Mutating an antibody Fv against a Bacteroidales DUF2442 protein

The starting design is an antibody Fv that sits mostly against loops of its target, a DUF2442 domain-containing protein from Bacteroidales.

Starting design: VH: QVQLQQSGAEVKKPGSSVKVSCKASGGSINEYLTSWVRQAPGQGLEWMGGIILIIDFINYAQKFQGRVTITADESTSTAYMELSSLRSEDTAVYYCAQHDFVDFSRTYWGKGTLVTVSS VL: SYVLTQPPSASGTPGQRVAISCSGSNSKLRYYEVHWYQQLPGAAPKLLIYSNDKRPSGVPDRFSGSNSGTSASLAISRLQSEDEADYYCAAFKRSRGISVFGGGTKVTVL

Target: MLQLVWVTDAQYMGGYKIAVTFNDGKSKTVDLESHLTGQVLSPLKDLDLFRTFKVTGWTIEWANGSDIAPEFLYNC

The two are predicted to dock like this:
Amino acid sequence: MLQLVWVTDAQYMGGYKIAVTFNDGKSKTVDLESHLTGQVLSPLKDLDLFRTFKVTGWTIEWANGSDIAPEFLYNC
Amino acid sequence: QVQLQQSGAEVKKPGSSVKVSCKASGGSINEYLTSWVRQAPGQGLEWMGGIILIIDFINYAQKFQGRVTITADESTSTAYMELSSLRSEDTAVYYCAQHDFVDFSRTYWGKGTLVTVSS
Amino acid sequence: SYVLTQPPSASGTPGQRVAISCSGSNSKLRYYEVHWYQQLPGAAPKLLIYSNDKRPSGVPDRFSGSNSGTSASLAISRLQSEDEADYYCAAFKRSRGISVFGGGTKVTVL
């Protein structure tokens, strides 16, 4: 049983959807639209900015410095 | 409860290298972010780099890129920091610290290793 | 490279409130988790505040932290003599596992 979850791959799927692969080999498509709230994440409603994500270290990060915890992506 | 045991003080000549060890007891090194932080006499804390062994992730501060190598050995629960091409300004106490990803309130520091670089 | 600025010193008398600022070189501090460390003379640093405003078990509730997105602050209410120490902020970039330390603030209890 894994105690730590991290992202190994992320692929843009249109809209606010990202196909995320985790360290346990599972993949899922996460729709982030309803979660792009607050000071840190609400700027990502701009799709040009949203599409800048990449895997850095162990989760995804956008060009403006926003990131999301891997356990959030895993459990949502 | 994790305890971090660091190797003993060292005196080094300029141009040489030093390798400091940090052994974790009471927990696995594999799932922690192990950071190396130094403090020159009378100065503040300076982050040098970190490793997460389980994901094969290593990142170094730009200032130390090319001179620092951070490794870990799961079988002995020991992390290492090696600093090469030593200069007098590398005289400092070198700390290891571990951060638990599951519970970020769990942060542990070693007692430090004094490295003195003198001719 | 990212720089964190702290006042070099702060002081108060017992019972007062002391606040220590931690300002980034730009307004991107909102994308970092700010941790605070207490370092007593001759000792290793100790975690005091994590993830901007949370206290680990065993840290008194008179210590509090905040991150406005442009600067962070550590407050010590009901100042006590044992609070005389150096205090460091650290900005932690979770996605990259990197830390940047402030220069430290020496707190003196008068």
């Amino acid at each position: 049983m894994l105690q730590l979850v991290w992202v190994t791959d992320a692929q843009y799927m249109g809209g606010y959807k990202i196909a995320v692969t985790f360290n346990d080999g599972k993949s899922k498509t996460v729709d982030l639209e309803s979660h792009l709230t607050g000071q840190v994440l609400s700027p990502l409603k701009d799709l040009d900015l949203f599409r800048t994500f990449k895997v850095t270290g162990w989760t995804i990060e956008w060009a403006n410095g926003s990131d999301i915890a891997p356990e959030f992506l895993y459990n949502c | 409860q994790v305890q971090l045991q660091q190797s003993g003080a060292e005196v080094k000549k300029p141009g040489s290298s030093v390798k400091v060890s940090c052994k974790a007891s009471g927990g696995s090194i594999n799932e922690y972010l192990t950071s190396w932080v130094r403090q020159a006499p009378g100065q503040g804390l300076e982050w040098m780099g970190g490793i997460i062994l389980i994901i094969d992730f290593i990142n170094y501060a730009q200032k130390f890129q090319g001179r620092v190598t951070i490794t870990a050995d799961e079988s002995t629960s020991t992390a290492y920091m090696e600093l090469s091409s030593l200069r007098s300004e590398d005289t400092a106490v070198y700390y290891c610290a571990q951060h638990d990803f599951v519970d970020f309130s769990r942060t542990y520091w070693g007692k430090g290793t004094l490295v003195t670089v003198s001719s | 490279s990212y720089v964190l600025t702290q006042p070099p010193s702060a002081s108060g008398t017992p019972g007062q409130r002391v606040a220590i600022s931690c300002s980034g070189s730009n307004s991107k501090l909102r994308y970092y988790e700010v941790h605070w460390y207490q370092q007593l003379p001759g000792a290793a640093p100790k975690l005091l505040i994590y993830s901007n405003d949370k206290r680990p078990s065993g840290v008194p509730d008179r210590f509090s932290g905040s991150n406005s997105g442009t600067s962070a602050s550590l407050a010590i209410s009901r100042l006590q003599s044992e609070d005389e120490a150096d205090y460091y902020c650290a900005a932690f970039k979770r996605s990259r596992g990197i830390s940047v330390f402030g220069g430290g603030t020496k707190v003196t209890v008068l």

Antibody residues are marked heavy or light and numbered sequentially along each chain. Heavy Ile52, Ile54, Ile55 and Phe57 in CDR-H2, with heavy Phe101 in CDR-H3, cover a hydrophobic patch of target Leu4, Trp6 and Trp58. CDR-L1 rests around target Val40 and Gly65, while CDR-L3 meets the acidic target residues Glu61, Asp67 and Glu71.

All structures and binding changes here are computed predictions, not observations. Each mutant is built on, and compared with, the best design so far, called the reference.

Q: Should I worry about what light Tyr31Ala with light Ser95Ala does to binding?

A: Yes, binding is predicted to worsen. In the reference, light Tyr31 lies against target Val40 and Asn64 to Ser66, and the light Ser95 hydroxyl hydrogen-bonds to target Glu61 and Asp67. Alanine offers neither ring nor hydroxyl. Either loss could matter, and the mutant cannot be placed reliably on the target.

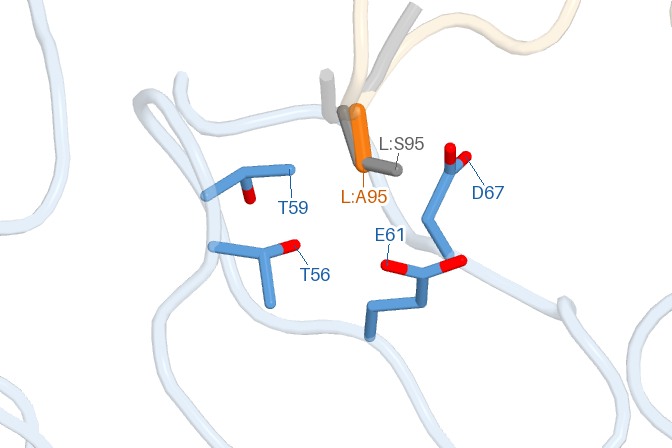
Light Ser95Ala, with the old side chain gray, the new one orange, and target Thr56, Glu61 and Asp67 blue. Throughout, dashed lines are the polar contacts of just the one model drawn; the text follows the consensus of the predictions, so the two can differ.

Q: How does heavy Phe101Glu with light Arg94Val fare against the reference?

A: It is predicted to fare worse. Heavy Phe101 touches target Leu4 and Trp58, and light Arg94 forms a salt bridge with target Glu71. The mutant's position is uncertain, but a charge beside the hydrophobic patch and a lost ion pair are both plausible costs.

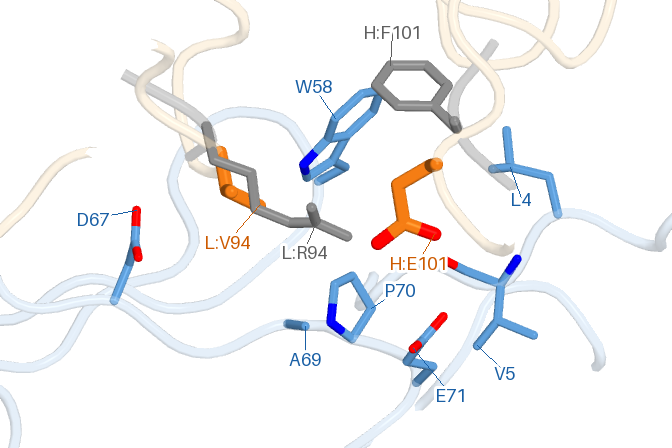
Heavy Phe101Glu and light Arg94Val, with target Leu4, Trp58, Asp67 and Glu71.

Q: What would you expect light Arg96Leu to do to binding strength?

A: Probably weaken it, according to the prediction. Light Arg96 pairs with target Glu61, which uncharged leucine cannot do. This suggests the salt bridge is useful, though no dependable structure of the mutant confirms it.

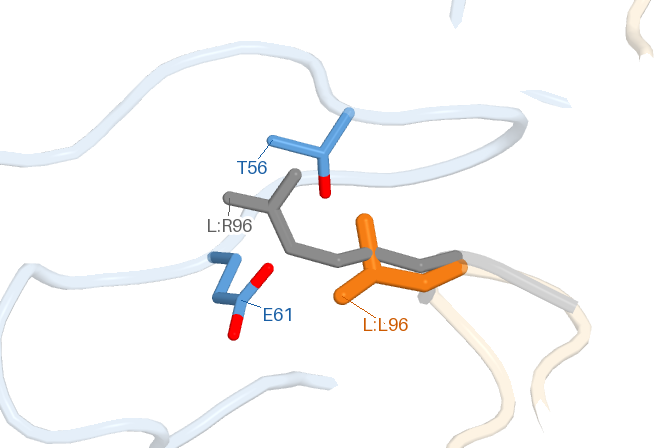
Light Arg96Leu, with target Thr56 and Glu61.

Q: Can heavy Ile52Leu with light Tyr31Arg out-bind the reference?

A: No, it is predicted to fall short. One mutation reshapes a contact with target Trp58, and the other replaces the ring beside target Val40 and Gly65 with a flexible, charged chain. The new contacts are unresolved, and the two effects cannot be separated.

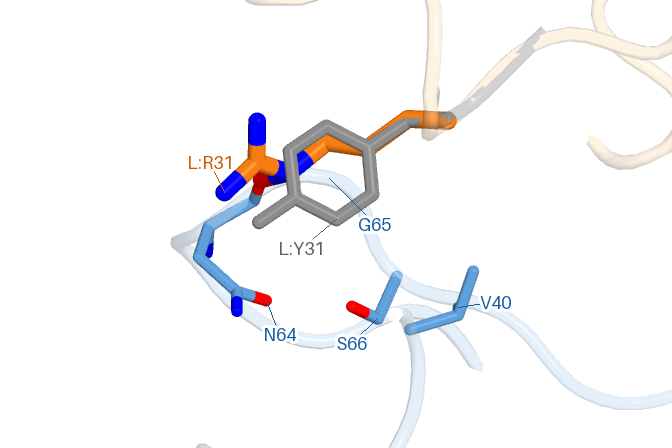
Light Tyr31Arg, with target Val40, Asn64, Gly65 and Ser66.

Q: Is light Gly97Leu predicted to improve on the reference?

A: Yes, it is an improvement, and becomes the reference. Like glycine, the leucine only grazes target Trp58. Elsewhere in CDR-L3, however, light Arg94 gains packing and a backbone hydrogen bond with that tryptophan, and light Lys93 gains a salt bridge to target Asp67. Replacing a flexible glycine may help by settling the loop.

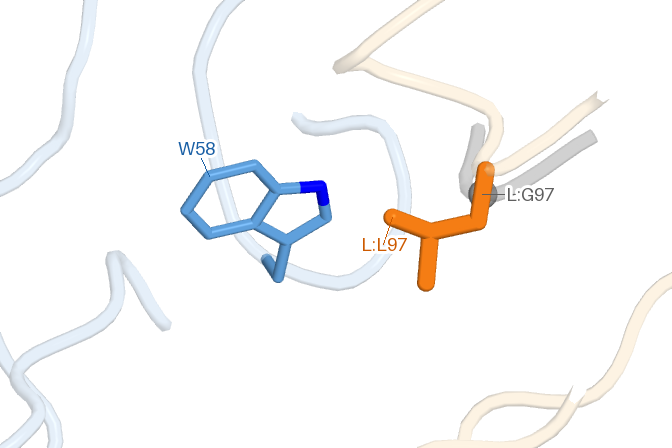
Light Gly97Leu, with target Trp58.

Q: Is light Tyr31Arg with light Arg94Leu any cause for concern?

A: Yes, predicted binding worsens greatly. The mutant gives up both the tyrosine ring beside target Val40 and the arginine that lies against target Trp58 and pairs with target Glu71. Leucine cannot replace that charge, but without a trustworthy structure the cause stays open.

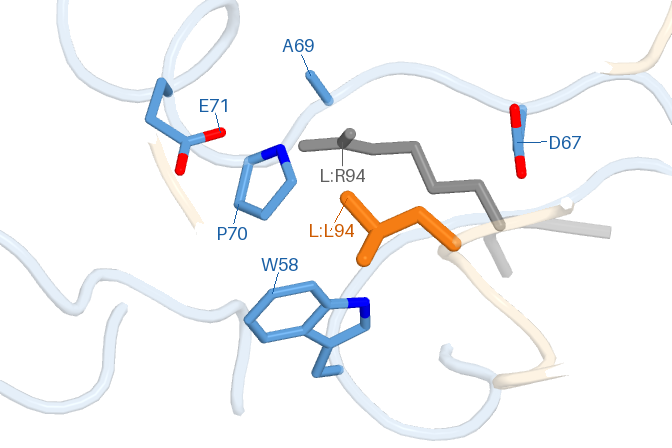
Light Arg94Leu, with target Trp58, Asp67 and Glu71.

Q: Briefly, how does heavy Ile55Met with heavy Val102Pro compare with the reference?

A: It is predicted to fare far better, and both mutations are carried forward. Heavy Met55 keeps the contacts with target Trp6 and Trp58 and also reaches Leu4. Heavy Pro102 touches target Leu4 and Trp58, where valine touches Leu2 and Leu4. A closer fit to the hydrophobic patch may explain the gain, though neither mutation can be credited alone.

Polar contacts shift too. Light Lys93 switches from target Asp67 to Glu61, and light Arg94 from target Glu71 to Asp67. Light Tyr31 gains a hydrogen bond to target Asn64, while the light Ser95 side chain loses its bond to target Asp67.

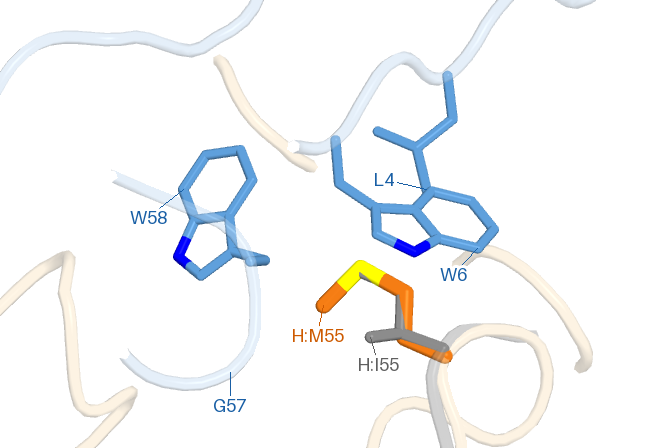
Heavy Ile55Met, with target Leu4, Trp6, Gly57 and Trp58.

Q: What, if anything, should light Ser95Lys do to binding?

A: It is expected to weaken it greatly. Light Ser95 nestles against target Glu61 and Asp67, hydrogen-bonding through both hydroxyl and backbone. Lysine complements those acids in charge but may be too long for the space. No reliable placement emerges for the mutant.

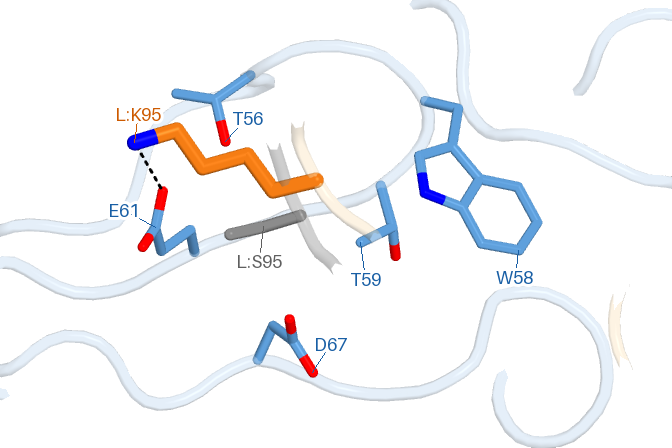
Light Ser95Lys, with target Thr56, Glu61 and Asp67.

Q: Can light Arg30Tyr with light Ser95Gly bind more tightly than the reference?

A: No, it is predicted to fall far short. Light Tyr30 touches target Gln39 and Val40 but lacks the arginine's hydrogen bond to Gln39. Light Gly95 keeps the backbone bonds to target Thr56 and Asp67, yet loses serine's packing and its bond to target Glu61. The serine side chain may therefore matter, although both mutations could contribute.

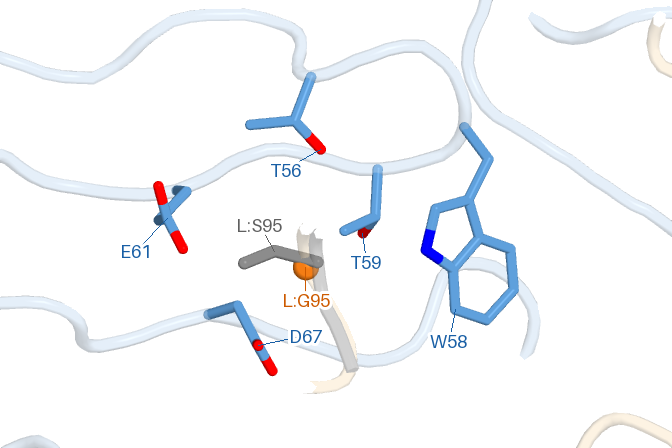
Light Ser95Gly, with target Thr56, Glu61 and Asp67.

Q: Is heavy Phe57Pro with light Leu29Ile a predicted improvement?

A: Yes, and this mutant becomes the reference. Heavy Pro57 gives up the ring's contacts with target Gly57 and Trp58, and light residue 29 has no lasting target contact in either form. Heavy Glu31 and Ile54 take over target Leu4 from heavy Phe101 and Pro102, and heavy Pro102 also eases off target Trp58. Light Lys93 regains target Asp67. The benefit seems indirect, perhaps through loop shape.

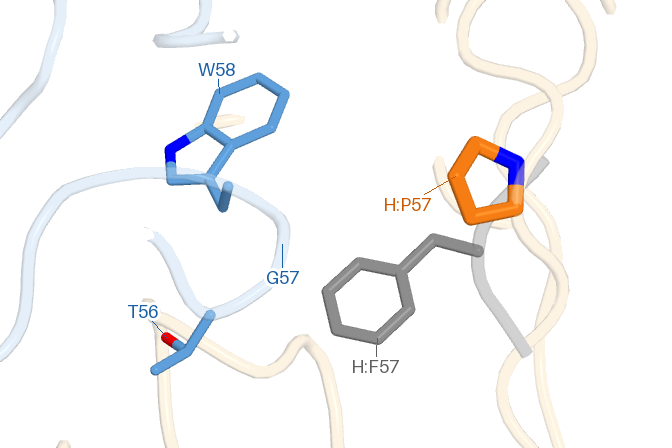
Heavy Phe57Pro, with target Thr56, Gly57 and Trp58.

Q: Should I be concerned about heavy Phe101Leu with heavy Pro102Leu?

A: Yes, modelled binding worsens. Heavy Leu101 still touches target Trp58, and heavy Leu102 sits against target Leu4 and Glu71, which proline only brushes. Light Arg94, however, loses its packing on target Trp58. The contacts give no clear explanation, though the aromatic ring or proline's rigidity may be missed.

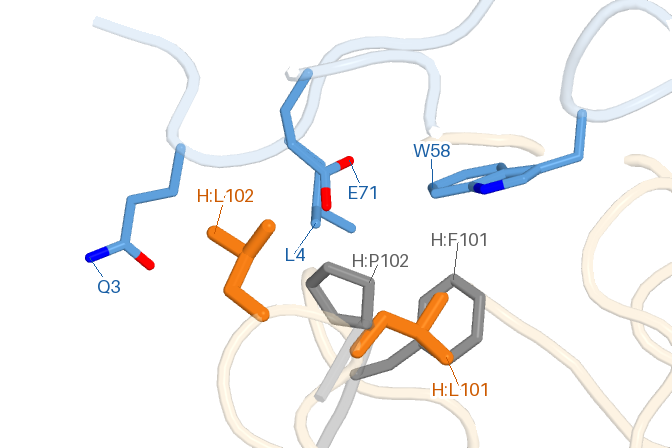
Heavy Phe101Leu and Pro102Leu, with target Leu4, Trp58 and Glu71.

Q: How does light Tyr31Asn fare beside the reference?

A: It fares worse in the prediction. Asparagine hydrogen-bonds to the backbone of target Asn64 and still touches Gly65, but loses the packing on target Val40, Asn64 and Ser66. Broad coverage by a ring appears to be worth more here than the new bond.

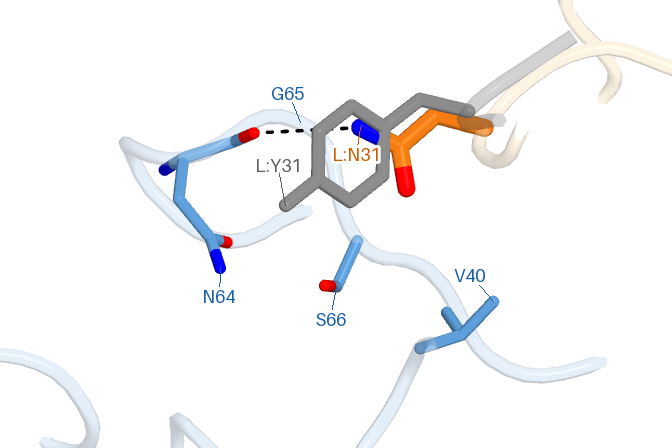
Light Tyr31Asn, with target Val40, Asn64, Gly65 and Ser66.

Q: What effect would you expect from light Ser95Phe with light Leu97Asn?

A: Much weaker binding is predicted. Light Phe95 keeps a backbone bond with target Trp58 but lies against Thr59, Ala69 and Pro70, abandoning serine's bonds to target Thr56, Glu61 and Asp67. Light Asn97, though more polar than leucine, still touches target Trp58. The ring probably does not fit serine's niche, but its effect is not isolated.

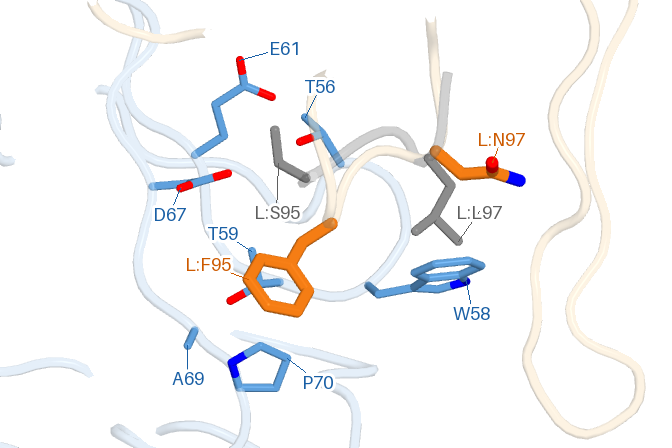
Light Ser95Phe and Leu97Asn, with target Trp58, Thr59, Glu61, Asp67 and Pro70.

Q: Can light Arg94Asn out-bind the reference?

A: No, its computed binding falls far short. Light Arg94 lies along target Trp58 and Ala69 and forms a salt bridge with Asp67. The shorter, neutral asparagine hardly reaches the target, and neighbouring light Ser95 loses its backbone bond with target Trp58. Both length and charge seem to count.

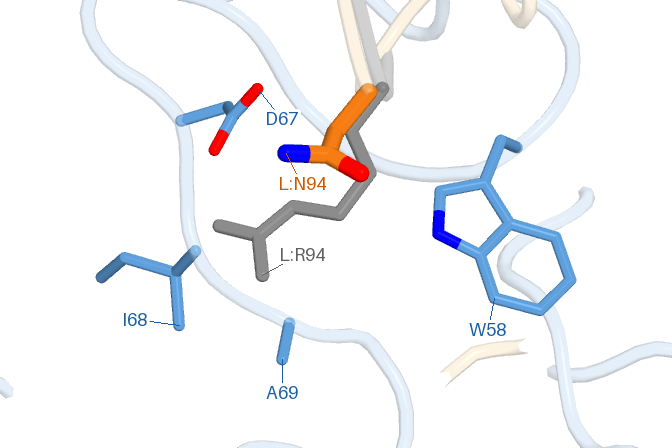
Light Arg94Asn, with target Trp58, Asp67 and Ala69.

Q: Does the prediction make light Ser95Asp an improvement?

A: No, it is a large step backward. Serine's hydroxyl bonds to target Glu61, close to target Asp67. Aspartate would bring a negative charge to these acids, so repulsion is a likely cause, although the mutant's contacts cannot be established.

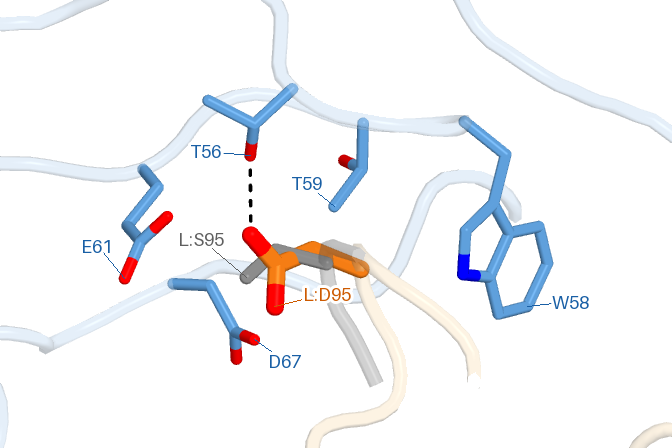
Light Ser95Asp, with target Thr56, Glu61 and Asp67.

Q: Need I worry about heavy Phe101Leu with light Leu97Ser?

A: Yes, binding is predicted to be much worse. Heavy Leu101 keeps target Trp58 and adds Leu4, but light Ser97 nearly loses leucine's contact with that tryptophan. Light Arg94 also loses its salt bridge to target Asp67, and the loop's backbone bonds rearrange. A disturbed CDR-L3, the missing heavy-chain ring, or both may be responsible.

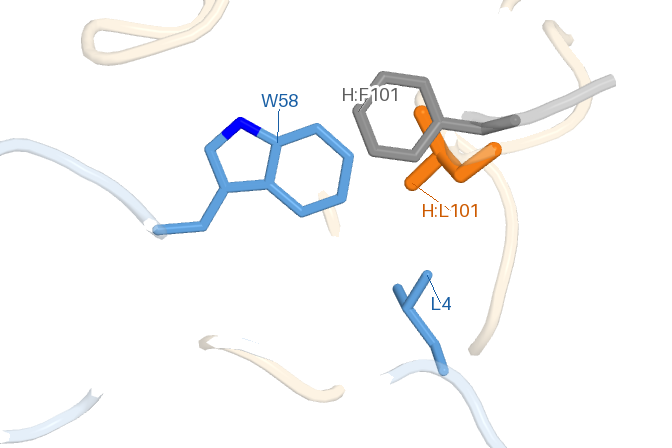
Heavy Phe101Leu, with target Leu4 and Trp58.

Q: How does light Arg30Lys with light Leu97Pro compare?

A: It is predicted to fare far worse. Light Lys30 keeps target Gln39 and adds Val40, and light Pro97 still meets target Trp58. Nearby, though, light Arg94 comes off that tryptophan and light Ser95 loses its backbone bond to target Thr56. Proline may distort CDR-L3, although the lysine cannot be ruled out.

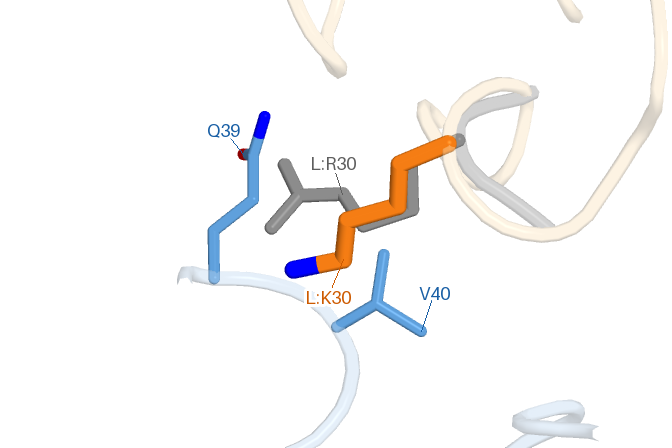
Light Arg30Lys, with target Gln39 and Val40.

Q: What would heavy Phe101Arg with light Arg94Tyr do to binding?

A: It is expected to weaken it sharply. A charge replaces the heavy-chain ring against target Trp58, and tyrosine cannot reproduce the light Arg94 salt bridge to target Asp67. Either could be costly, and how this mutant sits remains uncertain.

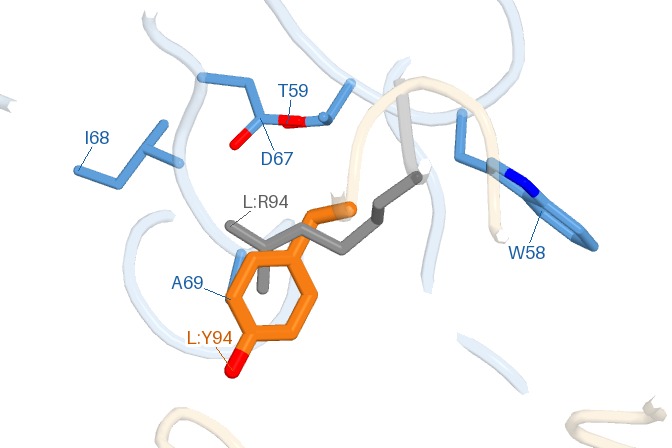
Light Arg94Tyr, with target Trp58, Asp67 and Ala69.

The best design overall carries heavy Ile55Met, Phe57Pro and Val102Pro with light Leu29Ile and Gly97Leu. It is predicted to bind far better than the starting design, and its interface is modelled with confidence.

Final design: VH: QVQLQQSGAEVKKPGSSVKVSCKASGGSINEYLTSWVRQAPGQGLEWMGGIILIMDPINYAQKFQGRVTITADESTSTAYMELSSLRSEDTAVYYCAQHDFPDFSRTYWGKGTLVTVSS VL: SYVLTQPPSASGTPGQRVAISCSGSNSKIRYYEVHWYQQLPGAAPKLLIYSNDKRPSGVPDRFSGSNSGTSASLAISRLQSEDEADYYCAAFKRSRLISVFGGGTKVTVL

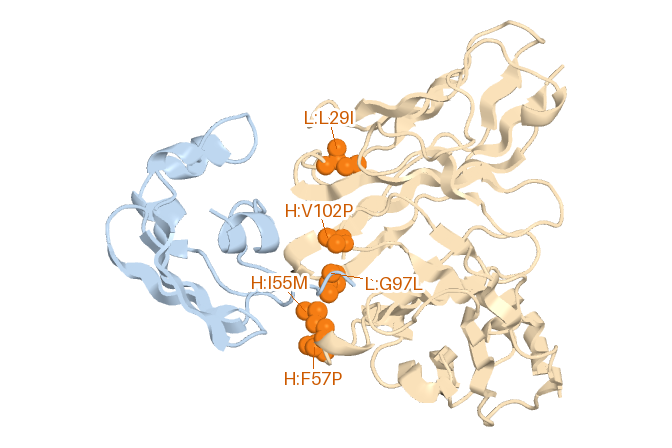
The final complex, with the target pale blue, the antibody pale orange, and side chains that differ from the start as orange spheres.

The predictions favor a binder that covers target Leu4, Trp6 and Trp58 with largely nonpolar side chains, here heavy Ile54, Met55 and Phe101 and light Leu97. Prolines at heavy 57 and 102 suit this arrangement, though each, like heavy Met55 and light Ile29, is tested only as part of a pair.

Against the target's acidic stretch, they favor light Arg94 reaching target Asp67, light Arg96 pairing with target Glu61, and a small, hydrogen-bonding serine between them at light 95. Light Tyr31 supplies a broad ring over target Val40 and Asn64 to Ser66.

The clearest things to avoid are a charge of either sign at light 95, neutral replacements for those arginines, and loss of the light Tyr31 ring. Paired mutations also argue against shrinking or enlarging light Ser95, replacing heavy Phe101, and putting a polar residue or proline at light 97.